Minibinder mutants against a bacterial carrier domain-containing protein

An arginine flanked by two leucines marks the binding site on this bacterial carrier domain-containing protein. It sits on a strand near the end of the target sequence, beside a helix that also forms part of the site.

Target sequence: MFQPLDSPQPKQLPRTVEEVVDILFSDLLLRDRVIMATLSEEELDSSVYLALAKSIRKEFGLYNGNDHLIESCRSYLGREYDSFEDPAMVIIKELWRKIRANHHLRLVKA

Starting binder, 85 residues: SNEIYVEIPVKKNDKGLKKLTKAAKKIAKKLSKKKREKLFAALKAAIEEIRESKDDGFTVNILVDPTMVAFNLESKGPPIVVLAL

Predicted complex (target, then binder):
């Protein structure tokens, strides 16, 4: 479903959730963005988490040396997110929110 | 596999909408009755969105998989996703 991102190699890893979300939003294949736009928040864990979390850890150093990014994720906890929310899920939910905010969804019953 | 993905450039005119309808009909031949009904309901809604848009050209993606039928309508504005579950 989701392929590893063929992202550019910046001089430094992104340091904030917002930077990672912007990179992911621009680099995702159209098919993958459409699929994410169709998911509810509850479906993210079962549908996309494993693949996206793996890609985020590999490409952006989450839990692998990028302490700024970890700190950025943790700054979201205790407000909109449960205090125990996985940092990777913070990034995934923020990406999902950006996708849904930038796509007009029209549901059709047949 | 059981996924269908088709990309079609569509102008907002009779020829363009006929082109989109023809592409959907080709896809429908490969689908069960329930999926065909969803596809045609989604097609109708997609045509409505195209006609109501200020834009005159779209890249339309048709996606069919086991869980959904979707038309993604890309133009100058934010993409419109027409979804039948």
């Amino acid at each position: 479903m989701f392929q590893p991102l063929d992202s550019p190699q910046p001089k430094q890893l992104p340091r904030t959730v917002e930077e990672v979300v912007d990179i992911l939003f621009s680099d995702l294949l159209l098919r993958d963005r459409v699929i994410m736009a169709t998911l509810s928040e509850e479906e993210l864990d079962s549908s996309v988490y494993l693949a996206l979390a793996k890609s985020i850890r590999k490409e952006f150093g989450l839990y692998n040396g990028n302490d700024h990014l970890i700190e950025s994720c943790r700054s979201y906890l205790g407000r909109e997110y449960d205090s125990f929310e996985d940092p990777a899920m913070v990034i995934i939910k923020e990406l999902w929110r950006k996708i849904r905010a930038n796509h007009h969804l029209r549901l059709v019953k047949a | 596999s059981n996924e269908i993905y088709v990309e079609i450039p569509v102008k907002k005119n009779d020829k363009g909408l006929k082109k989109l309808t023809k592409a959907a009909k080709k896809i429908a031949k490969k689908l069960s009755k329930k999926k065909r009904e969803k596809l045609f309901a989604a097609l109708k809604a997609a045509i409505e969105e195209i006609r109501e848009s200020k834009d005159d050209g779209f890249t339309v993606n048709i996606l069919v998989d086991p869980t959904m039928v979707a038309f993604n309508l890309e133009s100058k504005g934010p993409p419109i996703v027409v979804l039948a579950l």

That arginine is the target's R106. The binder's fourth strand pairs with target residues H104 to V108, its second helix faces R106 and A110, and its second and third strands meet the target helix around L30, R31 and V34. All structures and binding changes here are computed predictions, not experimental observations. Each mutant is made from and compared with the reference, the best design so far, which begins as the starting binder.

1. Problem: What does A84E do in the binder's fourth strand? Solution: It is expected to hurt. A84 only grazes target V108, and the mutant yields no reliable bound model, so contacts cannot explain the loss.

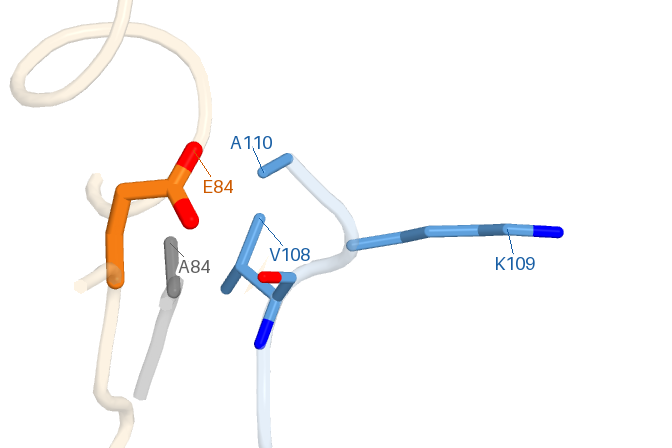
A84E beside target V108, K109 and A110, with the old side chain gray, the new one orange and target residues blue. Each close-up shows one of several predicted models, with close polar atoms joined by dashes; the text counts only contacts that most of the models share.

2. Problem: How does A45G fare in the second helix? Solution: It is predicted to be tolerated, without gain. Alanine rests against target R106, whereas glycine, lacking a side chain, scarcely reaches R106 or V108. This methyl group seems dispensable.

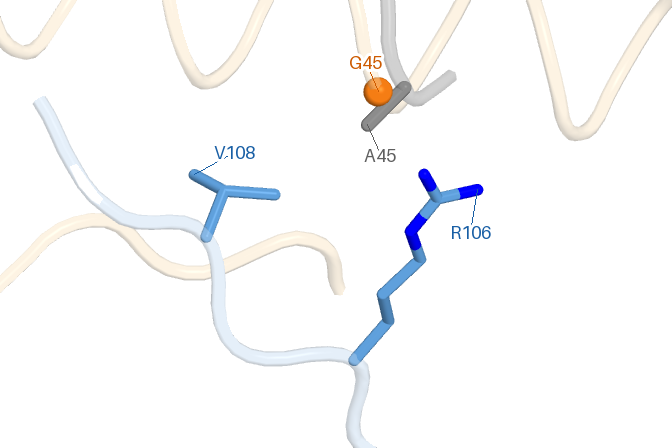
A45G with target R106 and V108.

3. Problem: What follows from L83I in the fourth strand? Solution: No real change is expected. Both residues make backbone hydrogen bonds to target R106 and V108 and lean on L107, although isoleucine gives up leucine's contact with T38. The intact strand pairing may explain the tolerance.

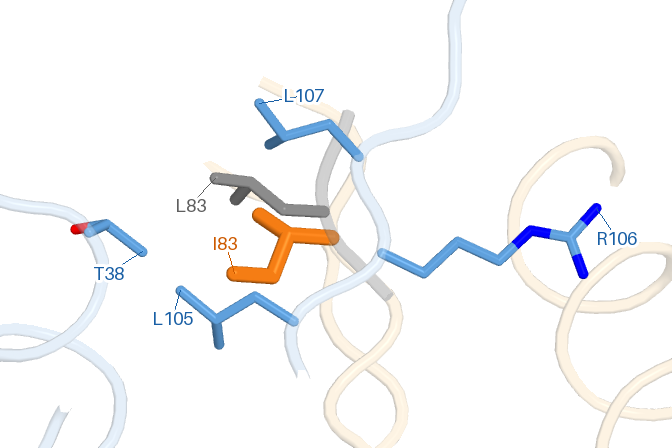
L83I with target T38, L105, R106 and L107.

4. Problem: And L83V, at the same position? Solution: This is predicted to be advantageous, and the mutant becomes the reference. Valine keeps both backbone hydrogen bonds and the packing against target T38, but loses L107. Isoleucine shares its strand-favoring branched shape and brings no gain, so valine's smaller size may be what suits this spot.

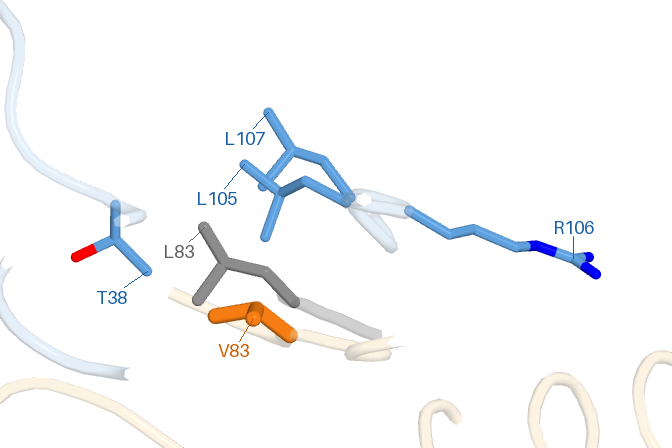
L83V with target T38, L105, R106 and L107.

5. Problem: What happens when A45D adds a charge to the second helix? Solution: The predicted effect is neutral. Aspartate keeps alanine's packing against target R106, forms a salt bridge with it and reaches V108, while binder A41 loses target A110. Binder E48 and E49 already pair with R106, so another acid may have little to add.

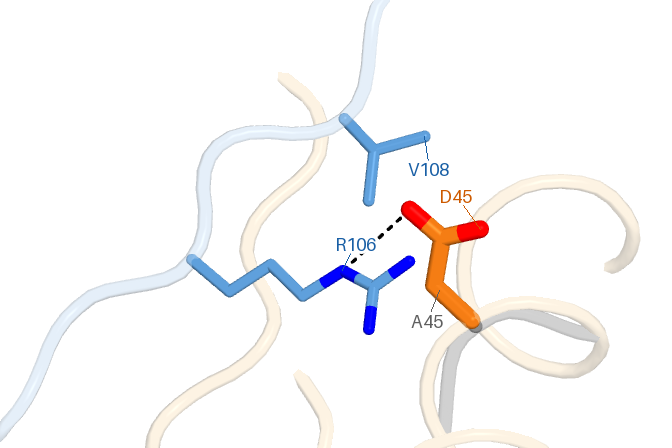
A45D with target R106 and V108.

6. Problem: How does the third strand take N72V? Solution: The mutation is expected to help, and it joins L83V in the reference. Asparagine and valine both touch target L30, and binder L63 now shifts from target R31 to L30. A nonpolar side chain probably suits that leucine better than an amide, which needs hydrogen-bond partners.

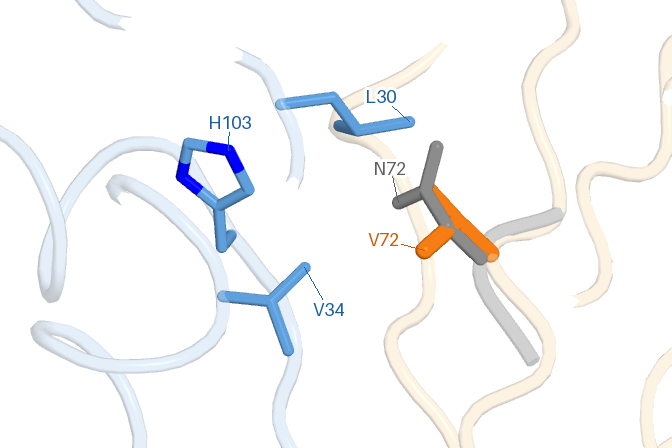
N72V with target L30, V34 and H103.

7. Problem: What comes of E49M in the second helix? Solution: It is predicted to be damaging. Glutamate lies against target R106 and forms a salt bridge with it, but methionine only brushes H104 and R106. Binder A45 also loses its contact with the arginine. The missing charge pair is the likely cost.

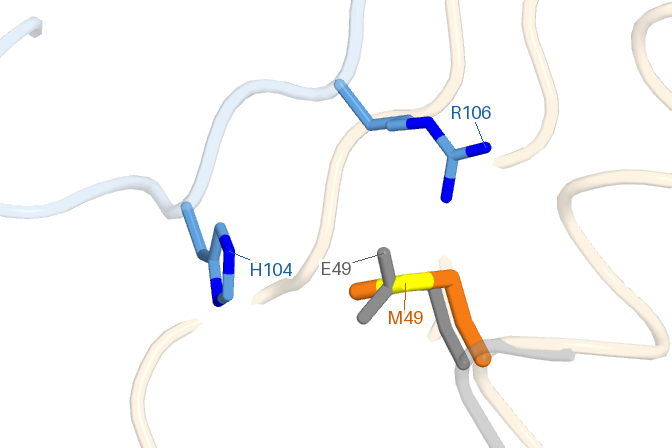
E49M with target H104 and R106.

8. Problem: Does K38V, earlier in the same binder helix, make a difference? Solution: Little or none is predicted. Valine meets target A110 as lysine does, and binder A84 gains contact with target V108. Packing against a small alanine apparently needs neither lysine's length nor its charge.

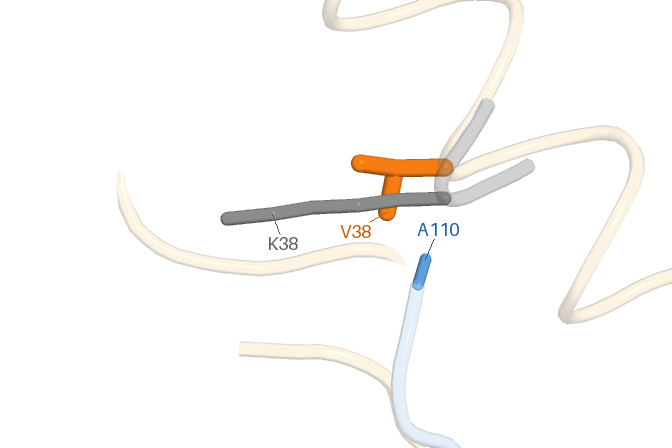
K38V with target A110.

9. Problem: What is the effect of D65E in the second strand? Solution: It is expected neither to help nor to hurt. Glutamate preserves aspartate's salt bridge to target R31 and, being longer, also packs against it. The two acids appear to do much the same job.

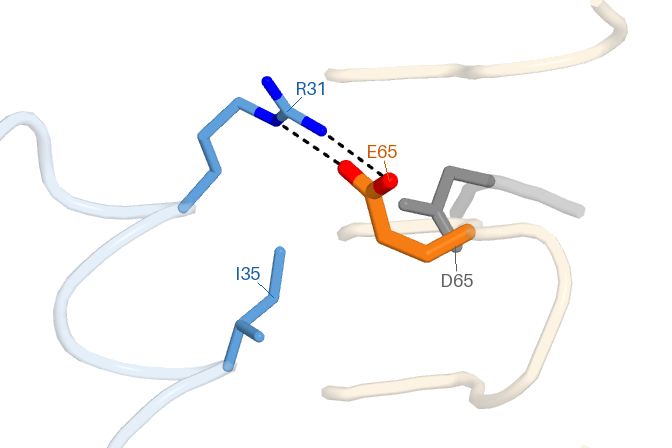
D65E with target R31 and I35.

10. Problem: What if D65T removes that charge? Solution: This too is predicted to be tolerated. The salt bridge disappears and threonine hardly reaches target R31, but binder E3 and L63 now pack against that arginine. Either these contacts compensate or the bridge is worth little.

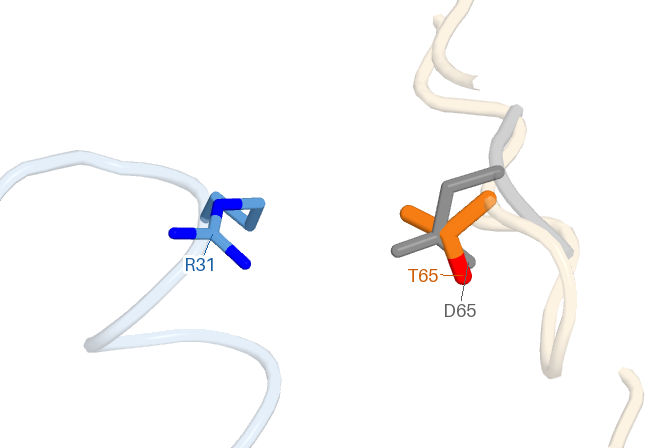
D65T with target R31.

11. Problem: Where does P79T, in the loop before the fourth strand, leave the design? Solution: Predicted binding stays level. Threonine retains proline's packing against target H103 and backbone hydrogen bond with H104. Unlike proline it has a backbone NH, and it adds a backbone bond with target N102, to no evident benefit.

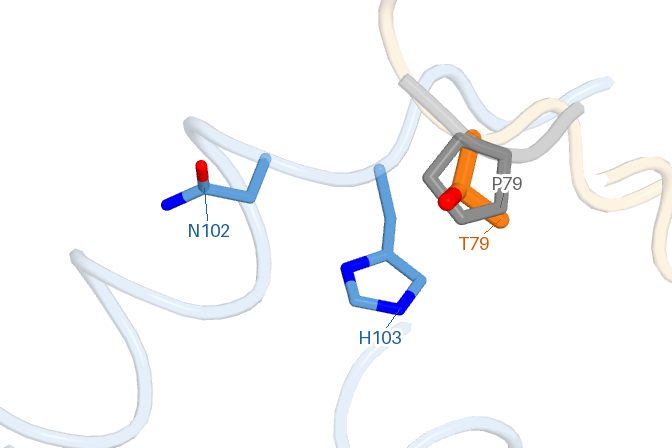
P79T with target N102 and H103.

12. Problem: How does V82Y play out in the fourth strand? Solution: Tyrosine is expected to hurt. Valine only skims target R106 and V108, whereas tyrosine packs against both and hydrogen-bonds to R106. However, R106 loses its salt bridge with binder E48 and its packing with binder A45 and E49. The ring seems to displace better partners.

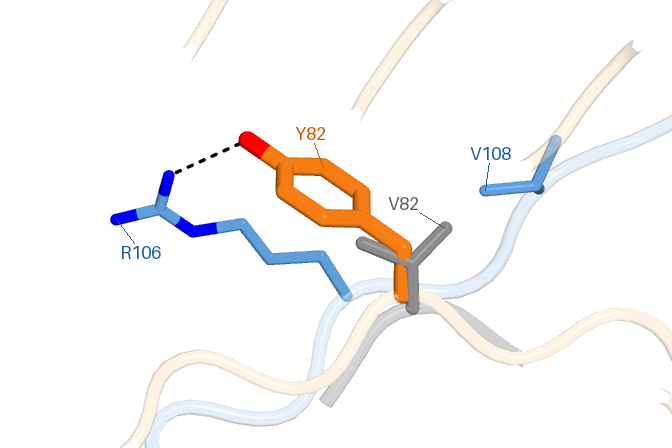
V82Y with target R106 and V108.

13. Problem: What does E49W bring to the second helix? Solution: The change is predicted to be damaging. Tryptophan still lies against target R106 but cannot form glutamate's salt bridge, and binder A45 again loses its contact there. Together with E49M, this suggests that nonpolar bulk cannot replace the charge.

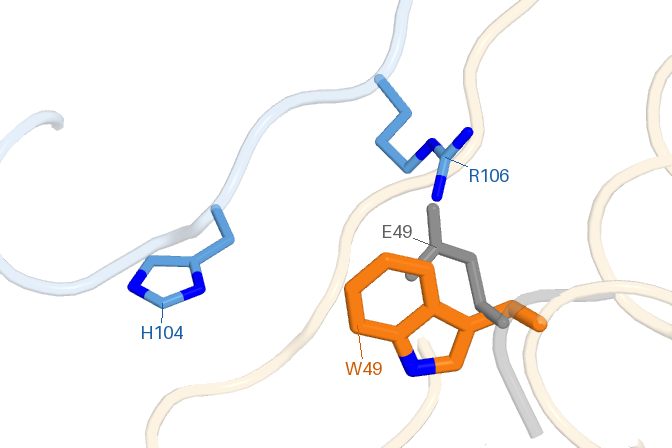
E49W with target H104 and R106.

14. Problem: Does the charge reversal E37R in the second helix matter? Solution: It is predicted to be tolerated, with no advantage. Both side chains make only glancing contact with target A110, so the position is probably too peripheral for its charge to count.

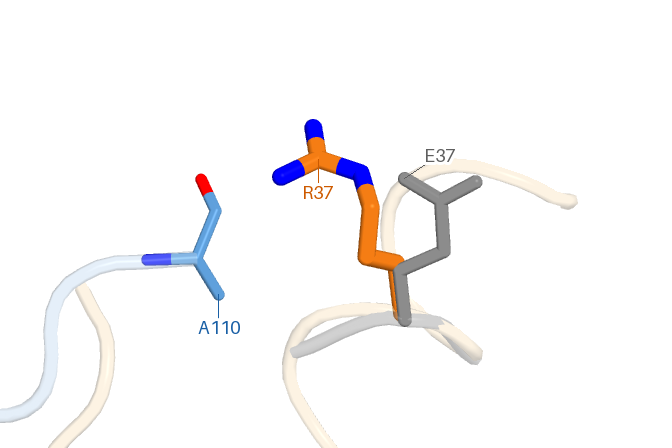
E37R with target A110.

15. Problem: What about L63I in the second strand? Solution: The expected result is a tie with the reference. Leucine contacts target L30 and V34, while isoleucine contacts L30 and R31. One packing arrangement seems to replace another of similar worth.

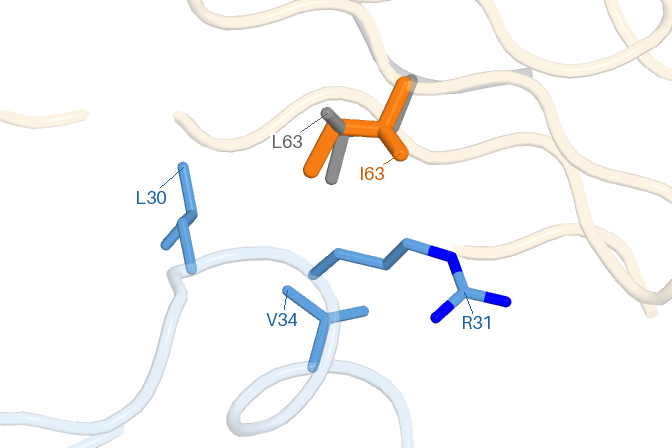
L63I with target L30, R31 and V34.

16. Problem: How does D65M fare in that same strand? Solution: It is expected to help and is carried into the reference. Methionine trades the salt bridge with target R31 for packing against R31 and I35. Binder Y5 now hydrogen-bonds to R31 and joins binder L63 in packing against it, though binder M68 loses target V34. Since glutamate and threonine are neutral here, the benefit plausibly comes from a long nonpolar chain reaching I35.

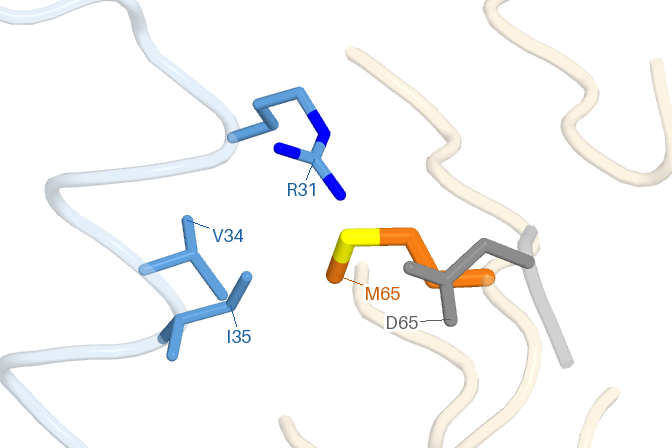
D65M with target R31, V34 and I35.

17. Problem: What results from A70I in the third strand? Solution: It is predicted to be severely damaging. Alanine makes only faint contact with target V34, and the mutant has no trustworthy bound model to inspect. Isoleucine may be too large for the space, but that remains an inference.

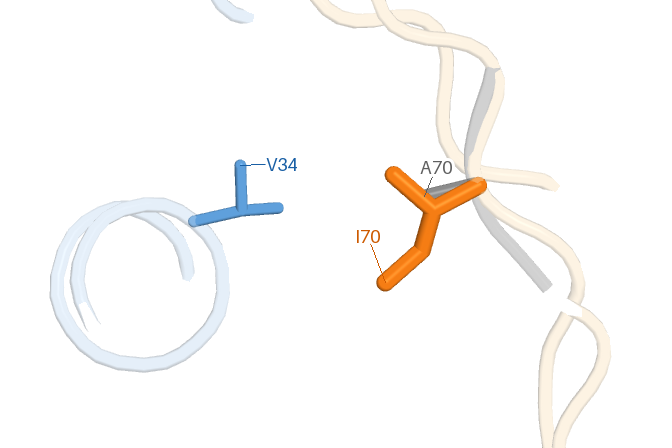
A70I with target V34.

18. Problem: What does L85Q do at the binder's C terminus? Solution: No appreciable change is expected. Leucine grazes target L107 and V108, and glutamine grazes T38 and V108, so neither seems to contribute much. Binder Y5 and L63 lose their contacts with target R31 without an evident penalty.

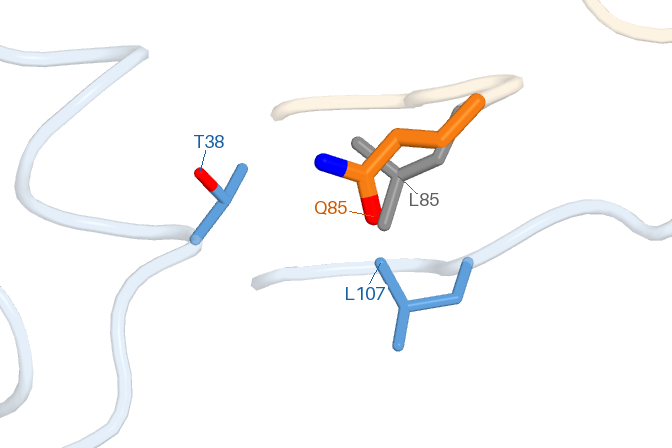
L85Q with target T38 and L107.

The best design overall is mutant 16, which carries D65M/N72V/L83V. It is predicted to bind far better than the start, and its interface is modelled with confidence.

Final sequence: SNEIYVEIPVKKNDKGLKKLTKAAKKIAKKLSKKKREKLFAALKAAIEEIRESKDDGFTVNILVMPTMVAFVLESKGPPIVVVAL

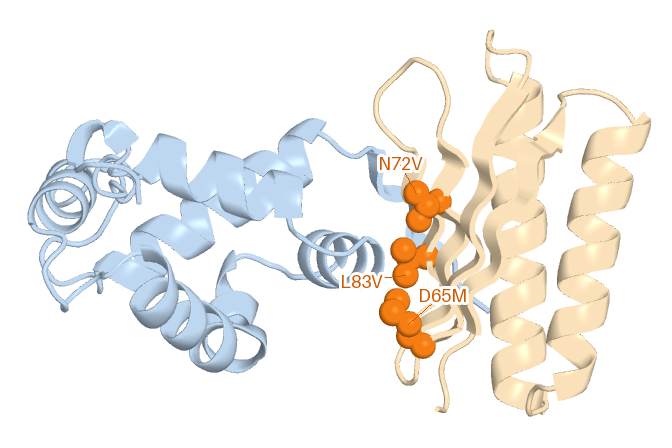
The final complex, with the target pale blue, the binder pale orange and the side chains changed by D65M/N72V/L83V as orange spheres.

What, then, does this target want from a binder? The predictions favor a strand that pairs with its own, through backbone hydrogen bonds from binder positions 79, 81 and 83 to target H104, R106 and V108. Binder V81 and V83 also pack against the target helix, and valine is preferred to leucine or isoleucine at 83. Facing that helix, nonpolar side chains are favored: valine at 72 against target L30, and methionine at 65 against target R31 and I35. Target R106 is best served by acidic partners, binder E48 and E49, with the direct evidence coming from position 49.

The predictions argue against nonpolar replacements for binder E49, tyrosine at 82, glutamate at 84 and, most strongly, isoleucine in place of the small A70. Binder positions 37, 38, 45, 63, 79 and 85 accept the mutations tried, but an added contact there does not by itself improve predicted binding.